The target was peptide methionine sulfoxide reductase MsrB from Hathewaya histolytica.

Target sequence: MNHKKEKEYKKLDTEKLKENLTELQYNVTQRNATEKPFLNKYDKHFEDGIYVDIVSGEPLFLSIDKFNSGCGWPAFSKPISRKYIKERADFSHGMSRIEVRSKNADSHLGHVFNDGPIENGGMRYCINSASLKFIAKDKLKEEGYEEFLPLFEKDKQEL

Starting minibinder sequence: REELLRRLRNNPNGPQIQMRMVEVVAKMLQAAEADPDGAELAKELEEIYDMLYEIWVELGIPYA

The two are predicted to dock like this:
């Protein structure tokens, strides 16, 4: 467990969100829109780092857990920590899905499915790129995320 | 358009076929947009992409 003091993650009010987010980012995170498949920023992005909530900066996913699902959106086998994630039943559009939201910003992120790689726990977090901001591994310390650097020393977990 | 949708609904691999078609066109669109001489091709590919994604949604393929 990381015993360092936690970074506070806050959500701005609606007017500041509209000023700070693109229309796509606002519609995805605040209005539950879904961005287009295969034409989004992080679908084929596989650099070492972390993905944080675009609204609050709360840490959501590690690059180590990212995989190519072929579904057109960035996919992760698990979150960094469940304390930054909420999951809710979603019956919209005639489907039974589990919606994933960030805990503090309450941003819509996407959905989680149970068809992920069995070797990694069987889960697929299918997440909108517009909900995420990537922080490269070599920028983690200067961006205030150095507590996550030790997680990359364990990238041999695919053993 | 309606005939393609009907054929995809009747094929047990229809969702996978549709997802691959959208992926291929998306890649072609990105390449055309990067080409200085590709603007007209990019317009055509975007129209094709949009039509194929409408079919994706109509098939009920899960999305993020």
């Amino acid at each position: 467990m990381n015993h360092k003091k936690e970074k506070e993650y806050k959500k701005l009010d609606t007017e500041k969100l509209k000023e700070n987010l693109t229309e796509l980012q606002y519609n995805v995170t605040q209005r539950n829109a879904t961005e287009k498949p295969f034409l989004n920023k992080y679908d084929k992005h596989f650099e070492d780092g972390i993905y944080v909530d675009i609204v609050s900066g709360e840490p959501l996913f590690l690059s180590i857990d990212k995989f190519n699902s072929g579904c057109g959106w960035p996919a992760f086998s698990k979150p960094i920590s469940r304390k930054y994630i909420k999951e809710r039943a979603d019956f919209s559009h005639g489907m039974s899905r589990i919606e994933v939201r960030s805990k503090n910003a309450d941003s819509h992120l996407g959905h989680v499915f149970n068809d992920g790689p069995i070797e990694n726990g069987g889960m697929r977090y299918c997440i909108n790129s517009a909900s995420l901001k990537f922080i490269a591994k070599d920028k983690l310390k200067e961006e205030g995320y150095e507590e996550f650097l030790p997680l990359f020393e364990k990238d041999k977990q695919e053993l | 358009r309606e005939e393609l949708l009907r054929r995809l609904r009747n094929n047990p691999n229809g969702p996978q076929i549709q997802m691959r078609m959208v992926e291929v066109v998306a890649k072609m669109l990105q390449a055309a947009e990067a080409d200085p001489d590709g603007a007209e091709l990019a317009k055509e590919l975007e129209e094709i992409y949009d039509m194929l994604y409408e079919i994706w949604v109509e098939l009920g393929i899960p999305y993020a």

Every structure and outcome described here was predicted by computer, and none has been tested in the laboratory.

## Mutant 1: position 63

The first mutation changed the binder's tyrosine 63 to arginine. From the C-terminal loop, the tyrosine had rested against the target's Thr34, Trp73 and Met95, hydrogen bonding to His93 and, through its backbone, to Arg97. Predicted binding was stronger, and this mutant became the parent sequence. Arg63 touched only Trp73. Arginine can lie favorably against an aromatic ring, but the reduced contacts did not explain the gain.

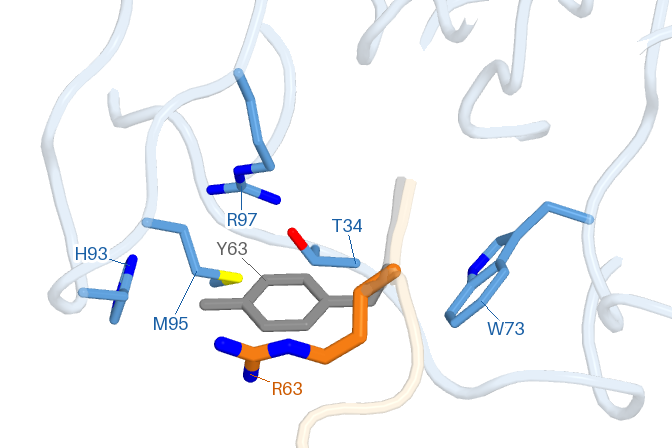
Tyrosine 63 to arginine, with the old side chain gray, the new one orange, and target Thr34, Trp73, His93, Met95 and Arg97 blue. Throughout, dashed lines are the polar contacts of just the one model drawn; the discussion ignores those that don't recur across predictions.

## Mutant 2: positions 22 and 30

In helix 2, valine 22 to tryptophan was paired with glutamine 30 to methionine. Val22 had touched the target's Phe38, and Gln30 its Leu39. The mutant scored far below the parent sequence and could not be placed reliably on the target. Tryptophan may have been too bulky beside Phe38, though neither mutation was tested alone.

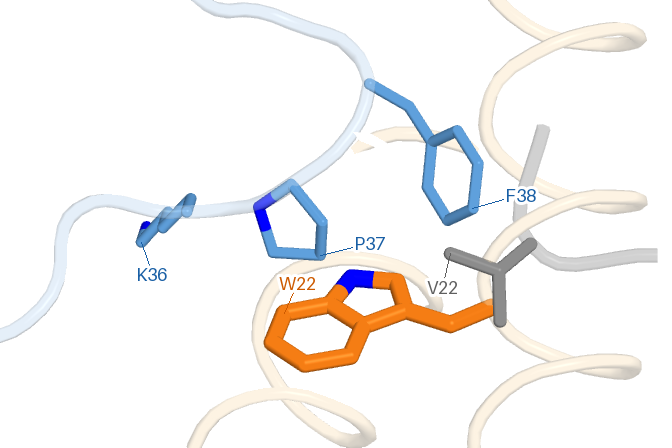
Valine 22 to tryptophan, with target Lys36, Pro37 and Phe38.

## Mutant 3: position 57

Valine 57 to threonine altered a helix 3 residue with no lasting target contact. Predicted binding was essentially unchanged, and the valine stayed. Thr57 also made no regular contact, while the binder's Arg63 now lay near the similarly charged target Arg97. Threonine is nearly the same shape as valine, which probably made it tolerable.

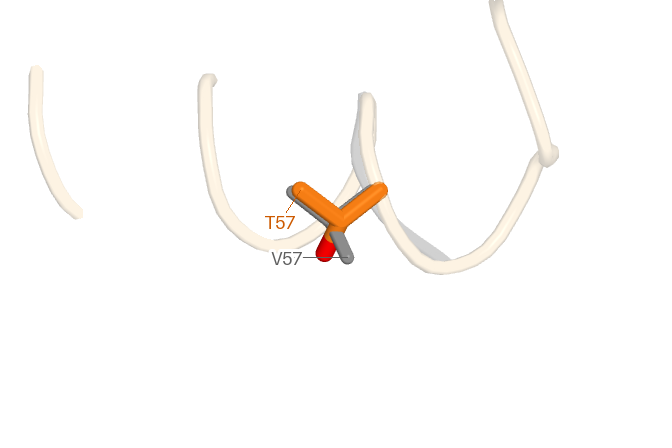
Valine 57 to threonine, with no target residue near enough to show.

## Mutant 4: positions 6, 30 and 56

This mutant combined arginine 6 to glutamate, glutamine 30 to glutamate and tryptophan 56 to methionine. Arg6, in helix 1, had not engaged the target; Gln30 had met target Leu39, and Trp56, in helix 3, had nestled against target Pro37, Phe38 and Trp73. A large predicted loss followed, with no dependable bound structure. Removing tryptophan's broad ring from that hydrophobic patch was a plausible cause, but was not isolated.

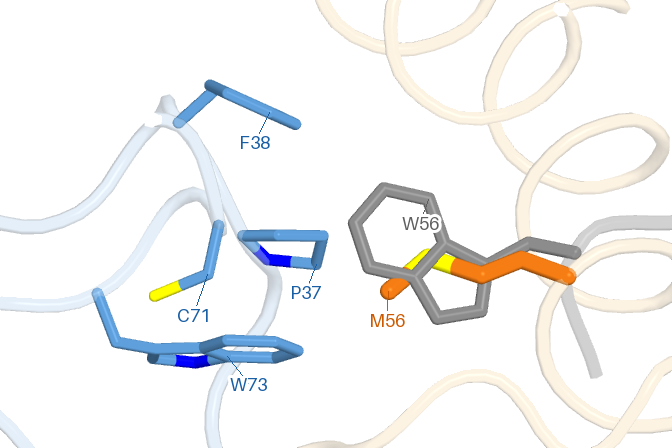
Tryptophan 56 to methionine, with target Pro37, Phe38, Cys71 and Trp73.

## Mutant 5: position 49

Next came tyrosine 49 to glutamate, in helix 3. The tyrosine had lain against the target's Lys36 and Leu39 and hydrogen bonded to the Pro37 backbone. The mutation was predicted to destabilize the complex severely, leaving the binder's placement uncertain. Glutamate might look attractive near a lysine, but it probably could replace neither the ring's packing nor the hydroxyl's ability to donate a hydrogen bond.

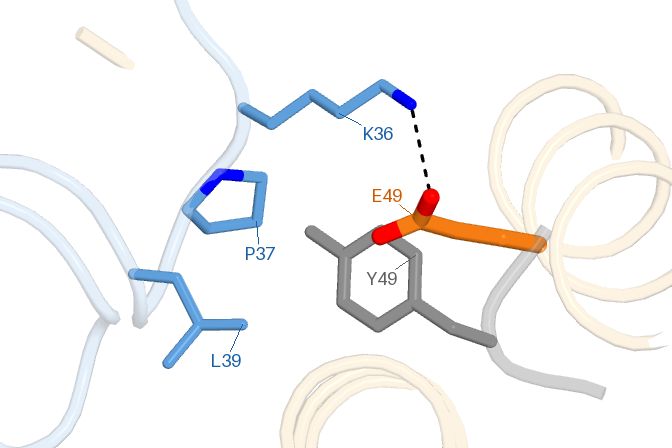
Tyrosine 49 to glutamate, with target Lys36, Pro37 and Leu39.

## Mutant 6: positions 22 and 30

Valine 22 to methionine and glutamine 30 to phenylalanine replaced the residues touching target Phe38 and Leu39, respectively. Predicted binding was much weaker, and no clear binding mode emerged. As in mutant 2, larger hydrophobic side chains did not help beside hydrophobic target residues, which suggested limited room at one or both positions.

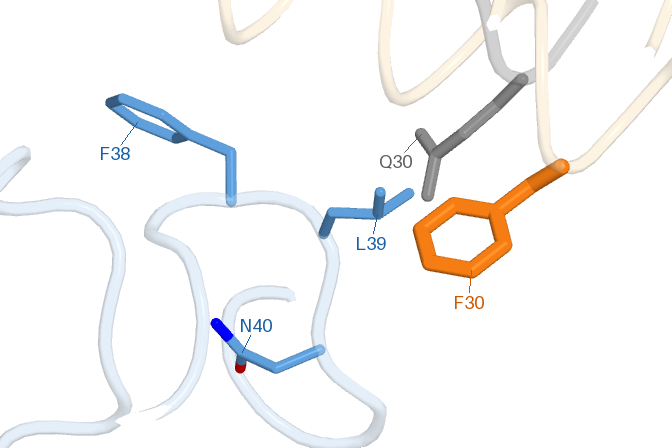
Glutamine 30 to phenylalanine, with target Phe38, Leu39 and Asn40.

## Mutant 7: positions 26 and 64

Alanine 26 to tryptophan accompanied alanine 64 to histidine. Ala26, in helix 2, had sat against target Phe38 and Leu39. Ala64, the binder's last residue, had touched target Trp73 and Cys126 while its backbone hydrogen bonded to Thr34 and His111. The pair scored far below the parent sequence and gave no trustworthy complex. Alanine often marks a place where two surfaces approach closely, so either ring could have caused a clash.

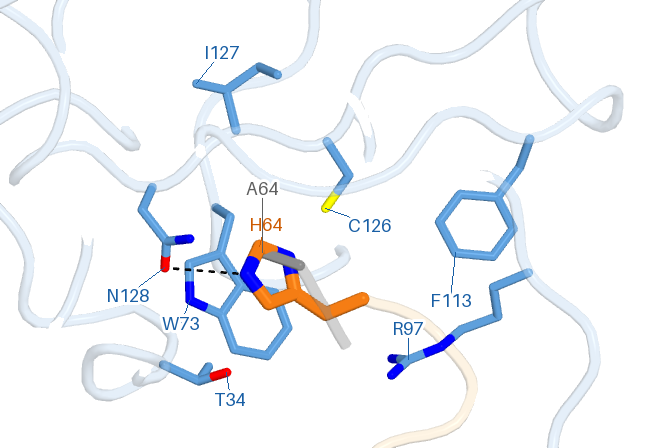
Alanine 64 to histidine, with target residues including Thr34, Trp73 and Cys126.

## Mutant 8: position 18

Glutamine 18 to leucine changed a helix 2 residue that had no persistent partner on the target. There was a slight predicted gain, and the mutation joined the parent sequence. Leu18 found no partner either, so contacts offered no explanation; leucine's preference for helices may have helped the binder's own fold.

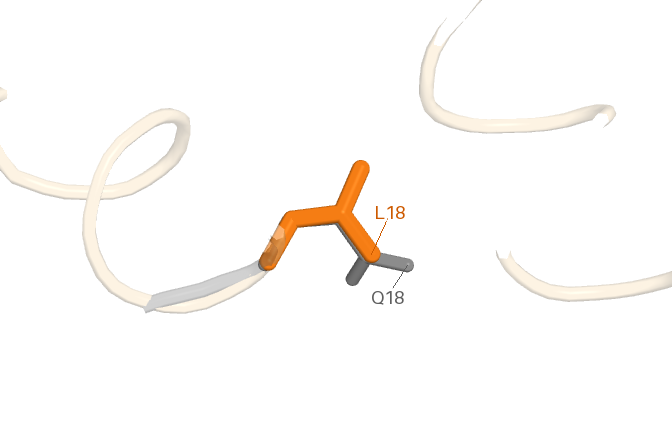
Glutamine 18 to leucine, with no target residue in range.

## Mutant 9: positions 6, 20 and 30

The mutations here were arginine 6 to glutamine, arginine 20 to lysine and glutamine 30 to glutamate. Gln30 had touched target Leu39. Neither arginine held a consistent contact in the parent sequence, although Arg20 had hydrogen bonded to the target's Gly70 backbone in the starting design. The mutant scored about level with the parent sequence and was not kept. Glu30 still met Leu39, probably because it matched glutamine in size.

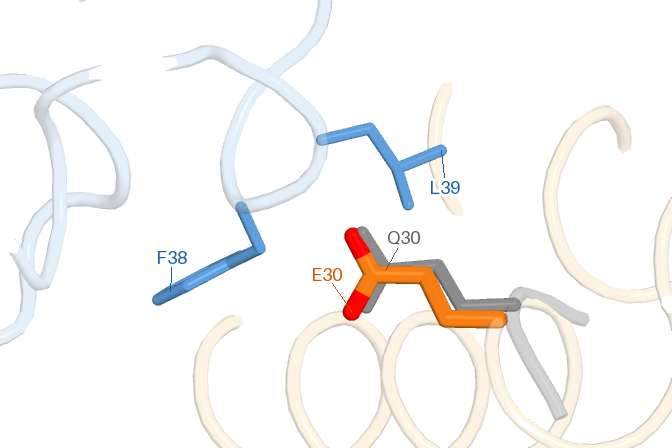
Glutamine 30 to glutamate, with target Phe38 and Leu39.

## Mutant 10: positions 6 and 30

Arginine 6 to glutamine, off the interface, and glutamine 30 to glutamate, against target Leu39, were repeated with Arg20 intact. Again predicted binding hardly moved, and the parent sequence stood. Glu30 retained its contact, binder Tyr53 reached target Lys36, and binder Val22 lost touch with target Phe38. Comparison with mutant 9 suggested that lysine and arginine were about equivalent at position 20.

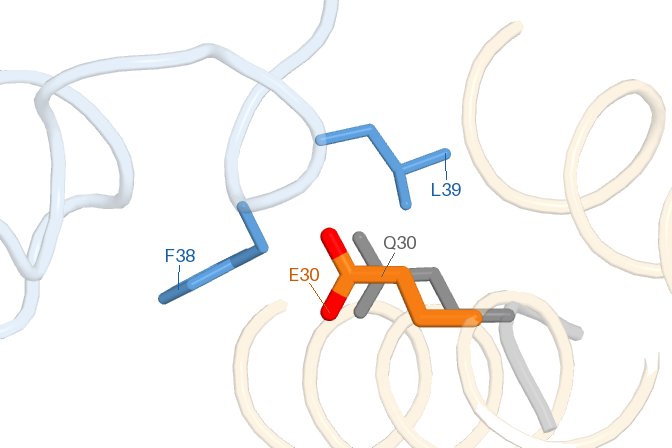
Glutamine 30 to glutamate, beside target Phe38 and Leu39.

## Mutant 11: positions 23, 63 and 64

Glutamate 23 to isoleucine was combined with arginine 63 to tyrosine and alanine 64 to threonine. On the target, Glu23 had touched Phe38, and Arg63 had lain against Trp73 near Arg97. Ala64 had fitted against target Trp73, Cys126 and Ile127, keeping its backbone hydrogen bonds. The predicted loss was large, and the binder had no well-defined position. Restoring tyrosine reversed an earlier gain, and threonine may have crowded the terminal site, but the effects could not be separated.

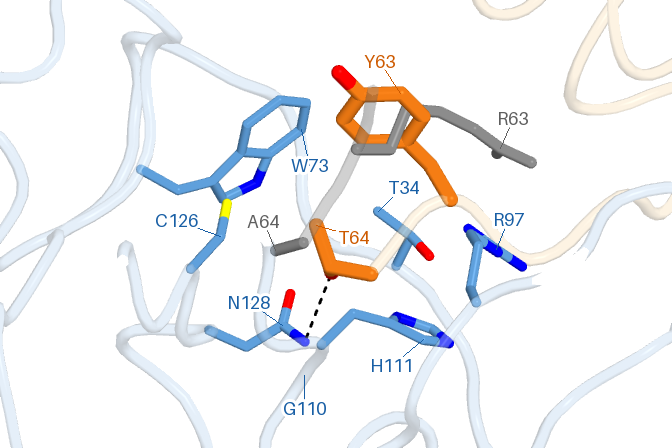
Alanine 64 to threonine and arginine 63 to tyrosine, with target residues including Thr34, Trp73, Arg97 and Cys126.

## Mutant 12: positions 19, 26 and 64

This mutant carried methionine 19 to valine, alanine 26 to phenylalanine and alanine 64 to isoleucine. Met19, in helix 2, had contacted the target's Cys71, Ala26 its Phe38 and Leu39, and Ala64 the site around its Trp73 and Cys126. Together the mutations were predicted to destabilize the complex greatly, and no reliable contacts could be read. Both alanines had grown, as in mutant 7, again suggesting crowding, although shortening Met19 may also have mattered.

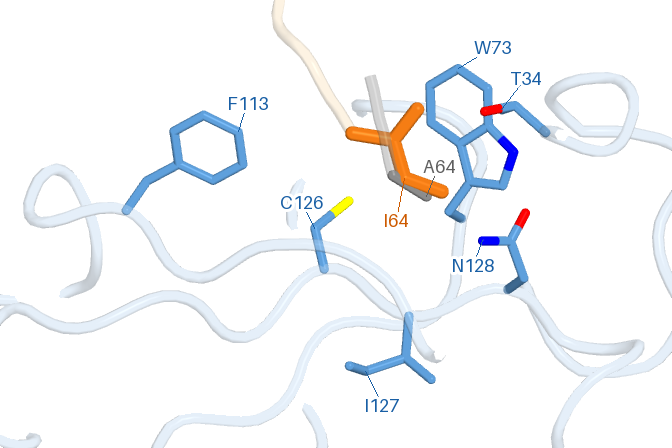
Alanine 64 to isoleucine, with target residues including Trp73, Cys126 and Ile127.

## Mutant 13: position 57

Valine 57 to proline revisited a helix 3 position without regular target contact. Predicted binding was weaker. Pro57 stayed off the target, but binder Met19 lost target Cys71, while the backbone of binder Arg63 gained a hydrogen bond to target Arg97. Unlike the tolerated threonine, proline lacks a backbone amide hydrogen, so it may have distorted the helix and shifted the interface.

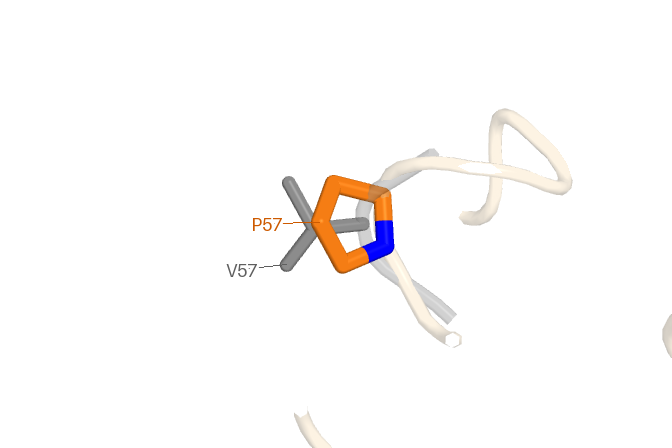
Valine 57 to proline, with no target residue close enough to draw.

## Mutant 14: position 19

Methionine 19 to arginine replaced the side chain resting on target Cys71. The mutant scored below the parent sequence. Yet Arg19 touched target Phe38 and Cys71 and hydrogen bonded to the latter's backbone, while binder Arg63 gained interactions with target Thr34, His93 and Arg97. Binder Ala26 lost target Phe38. The cost of partly burying a charge may have outweighed the added contacts.

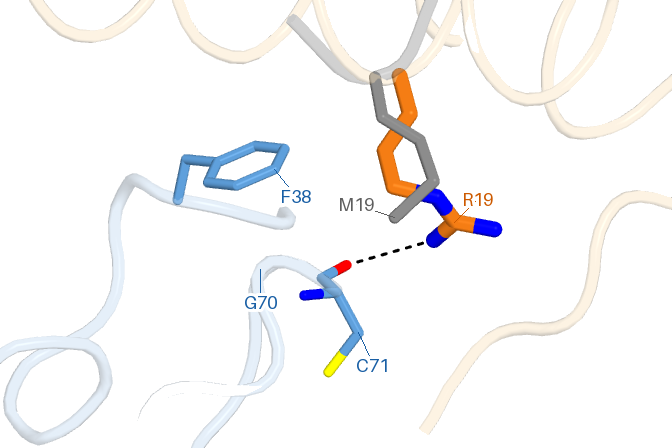
Methionine 19 to arginine, with target Phe38, Gly70 and Cys71.

## Mutant 15: positions 30 and 53

Glutamine 30 to glutamate returned, now with tyrosine 53 to aspartate in helix 3. Gln30 had touched the target's Leu39, and Tyr53 its Pro37. The pair scored slightly above the parent sequence, and both mutations were carried forward. Glu30 stayed against Leu39, whereas Asp53 only grazed Pro37. Packing did not explain the gain, though added negative charge may have suited a target surface bearing Lys36 and Lys44.

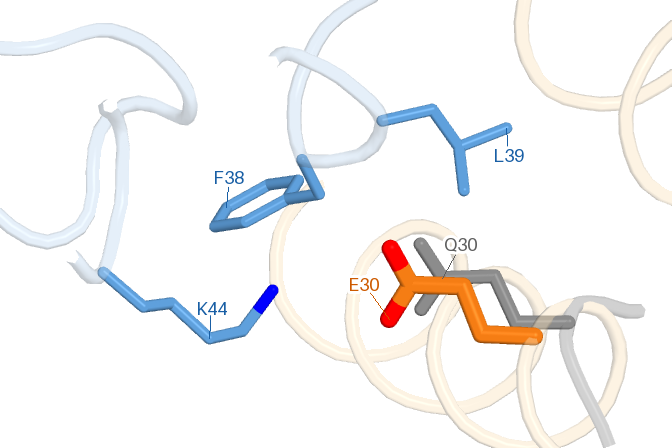
Glutamine 30 to glutamate, with target Phe38, Leu39 and Lys44.

## Mutant 16: positions 19 and 56

Methionine 19 to serine came with tryptophan 56 to methionine. Met19 had leaned on target Cys71, and Trp56 on target Pro37, Phe38 and Trp73. Predicted binding was far weaker, with no convincing arrangement of the two proteins. Both mutations removed hydrophobic surface. Mutant 4 had also lost Trp56, which pointed toward that ring without proving it responsible.

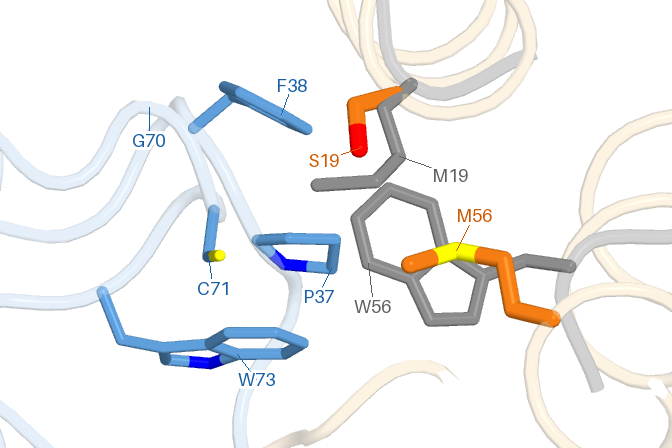
Tryptophan 56 to methionine and methionine 19 to serine, with target Pro37, Phe38, Gly70, Cys71 and Trp73.

## Mutant 17: position 64

Alanine 64 to tyrosine was made alone. The alanine had tucked against target Trp73, Cys126 and Ile127, with backbone hydrogen bonds to Thr34 and His111. The result was a large predicted loss, and the binder could not be positioned with confidence. Tyrosine probably did not fit, consistent with the losses in mutants carrying histidine, threonine or isoleucine here.

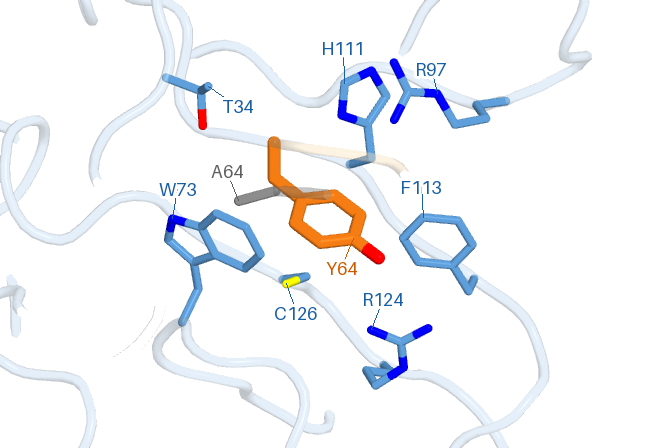
Alanine 64 to tyrosine, with target residues including Thr34, Trp73, His111 and Cys126.

## Mutant 18: positions 1, 7 and 20

Arginine 1 to glycine, arginine 7 to methionine and arginine 20 to lysine altered the N-terminus, helix 1 and helix 2, respectively. None of these arginines had a lasting target contact. Predicted binding was stronger, and all three mutations were kept. The replacements also stayed off the target, so contacts did not account for the gain. Reduced positive charge may have helped, but no single mutation could be credited.

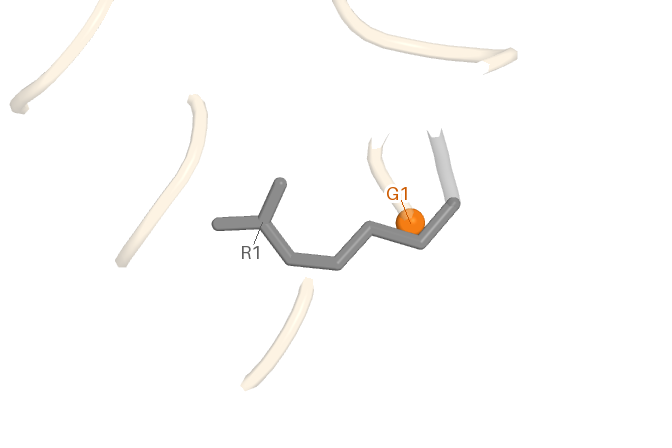
Arginine 1 to glycine, with no target residue nearby.

## What the predictions favored

Mutant 18 was the best design, scoring far above the start, with a moderately confident predicted interface. It had accumulated Gly1, Met7, Leu18, Lys20, Glu30, Asp53 and Arg63.

Final sequence: GEELLRMLRNNPNGPQILMKMVEVVAKMLEAAEADPDGAELAKELEEIYDMLDEIWVELGIPRA

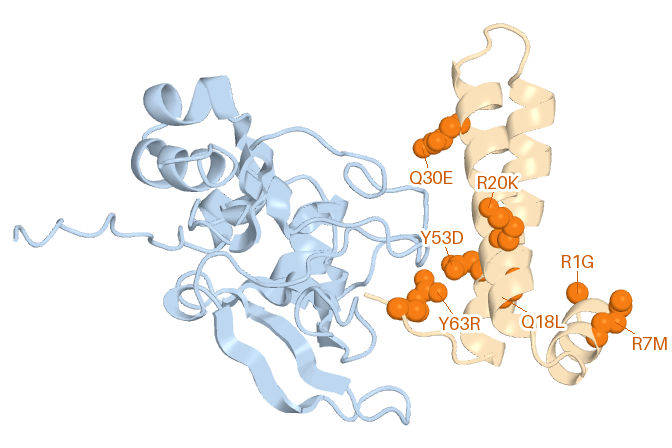
The final complex, with the target pale blue, the binder pale orange, and side chains differing from the start as orange spheres.

The predictions favored a binder that closely covered the target loop from Lys36 to Leu39. In helix 3, that meant aromatic side chains at Tyr49 and, less certainly, Trp56, whereas position 53 did not need a ring. In helix 2, it meant compact Val22 and Ala26, glutamine or glutamate at position 30, and uncharged Met19 against target Cys71. The binder's Glu23 and Asp50 formed salt bridges to target Lys44 and Lys36, respectively, though their value was never isolated.

In the binder's tail, Pro62 lay against target Phe113, and arginine was preferred to tyrosine at position 63 beside target Trp73. Position 64 appeared to need a very small side chain, leaving its backbone within reach of target Thr34 and His111.

The predictions argued against enlarging Ala64, replacing Tyr49 with an acid, or placing arginine at position 19 or proline at 57. Combined mutations also cautioned against added bulk at positions 22, 26 and 30.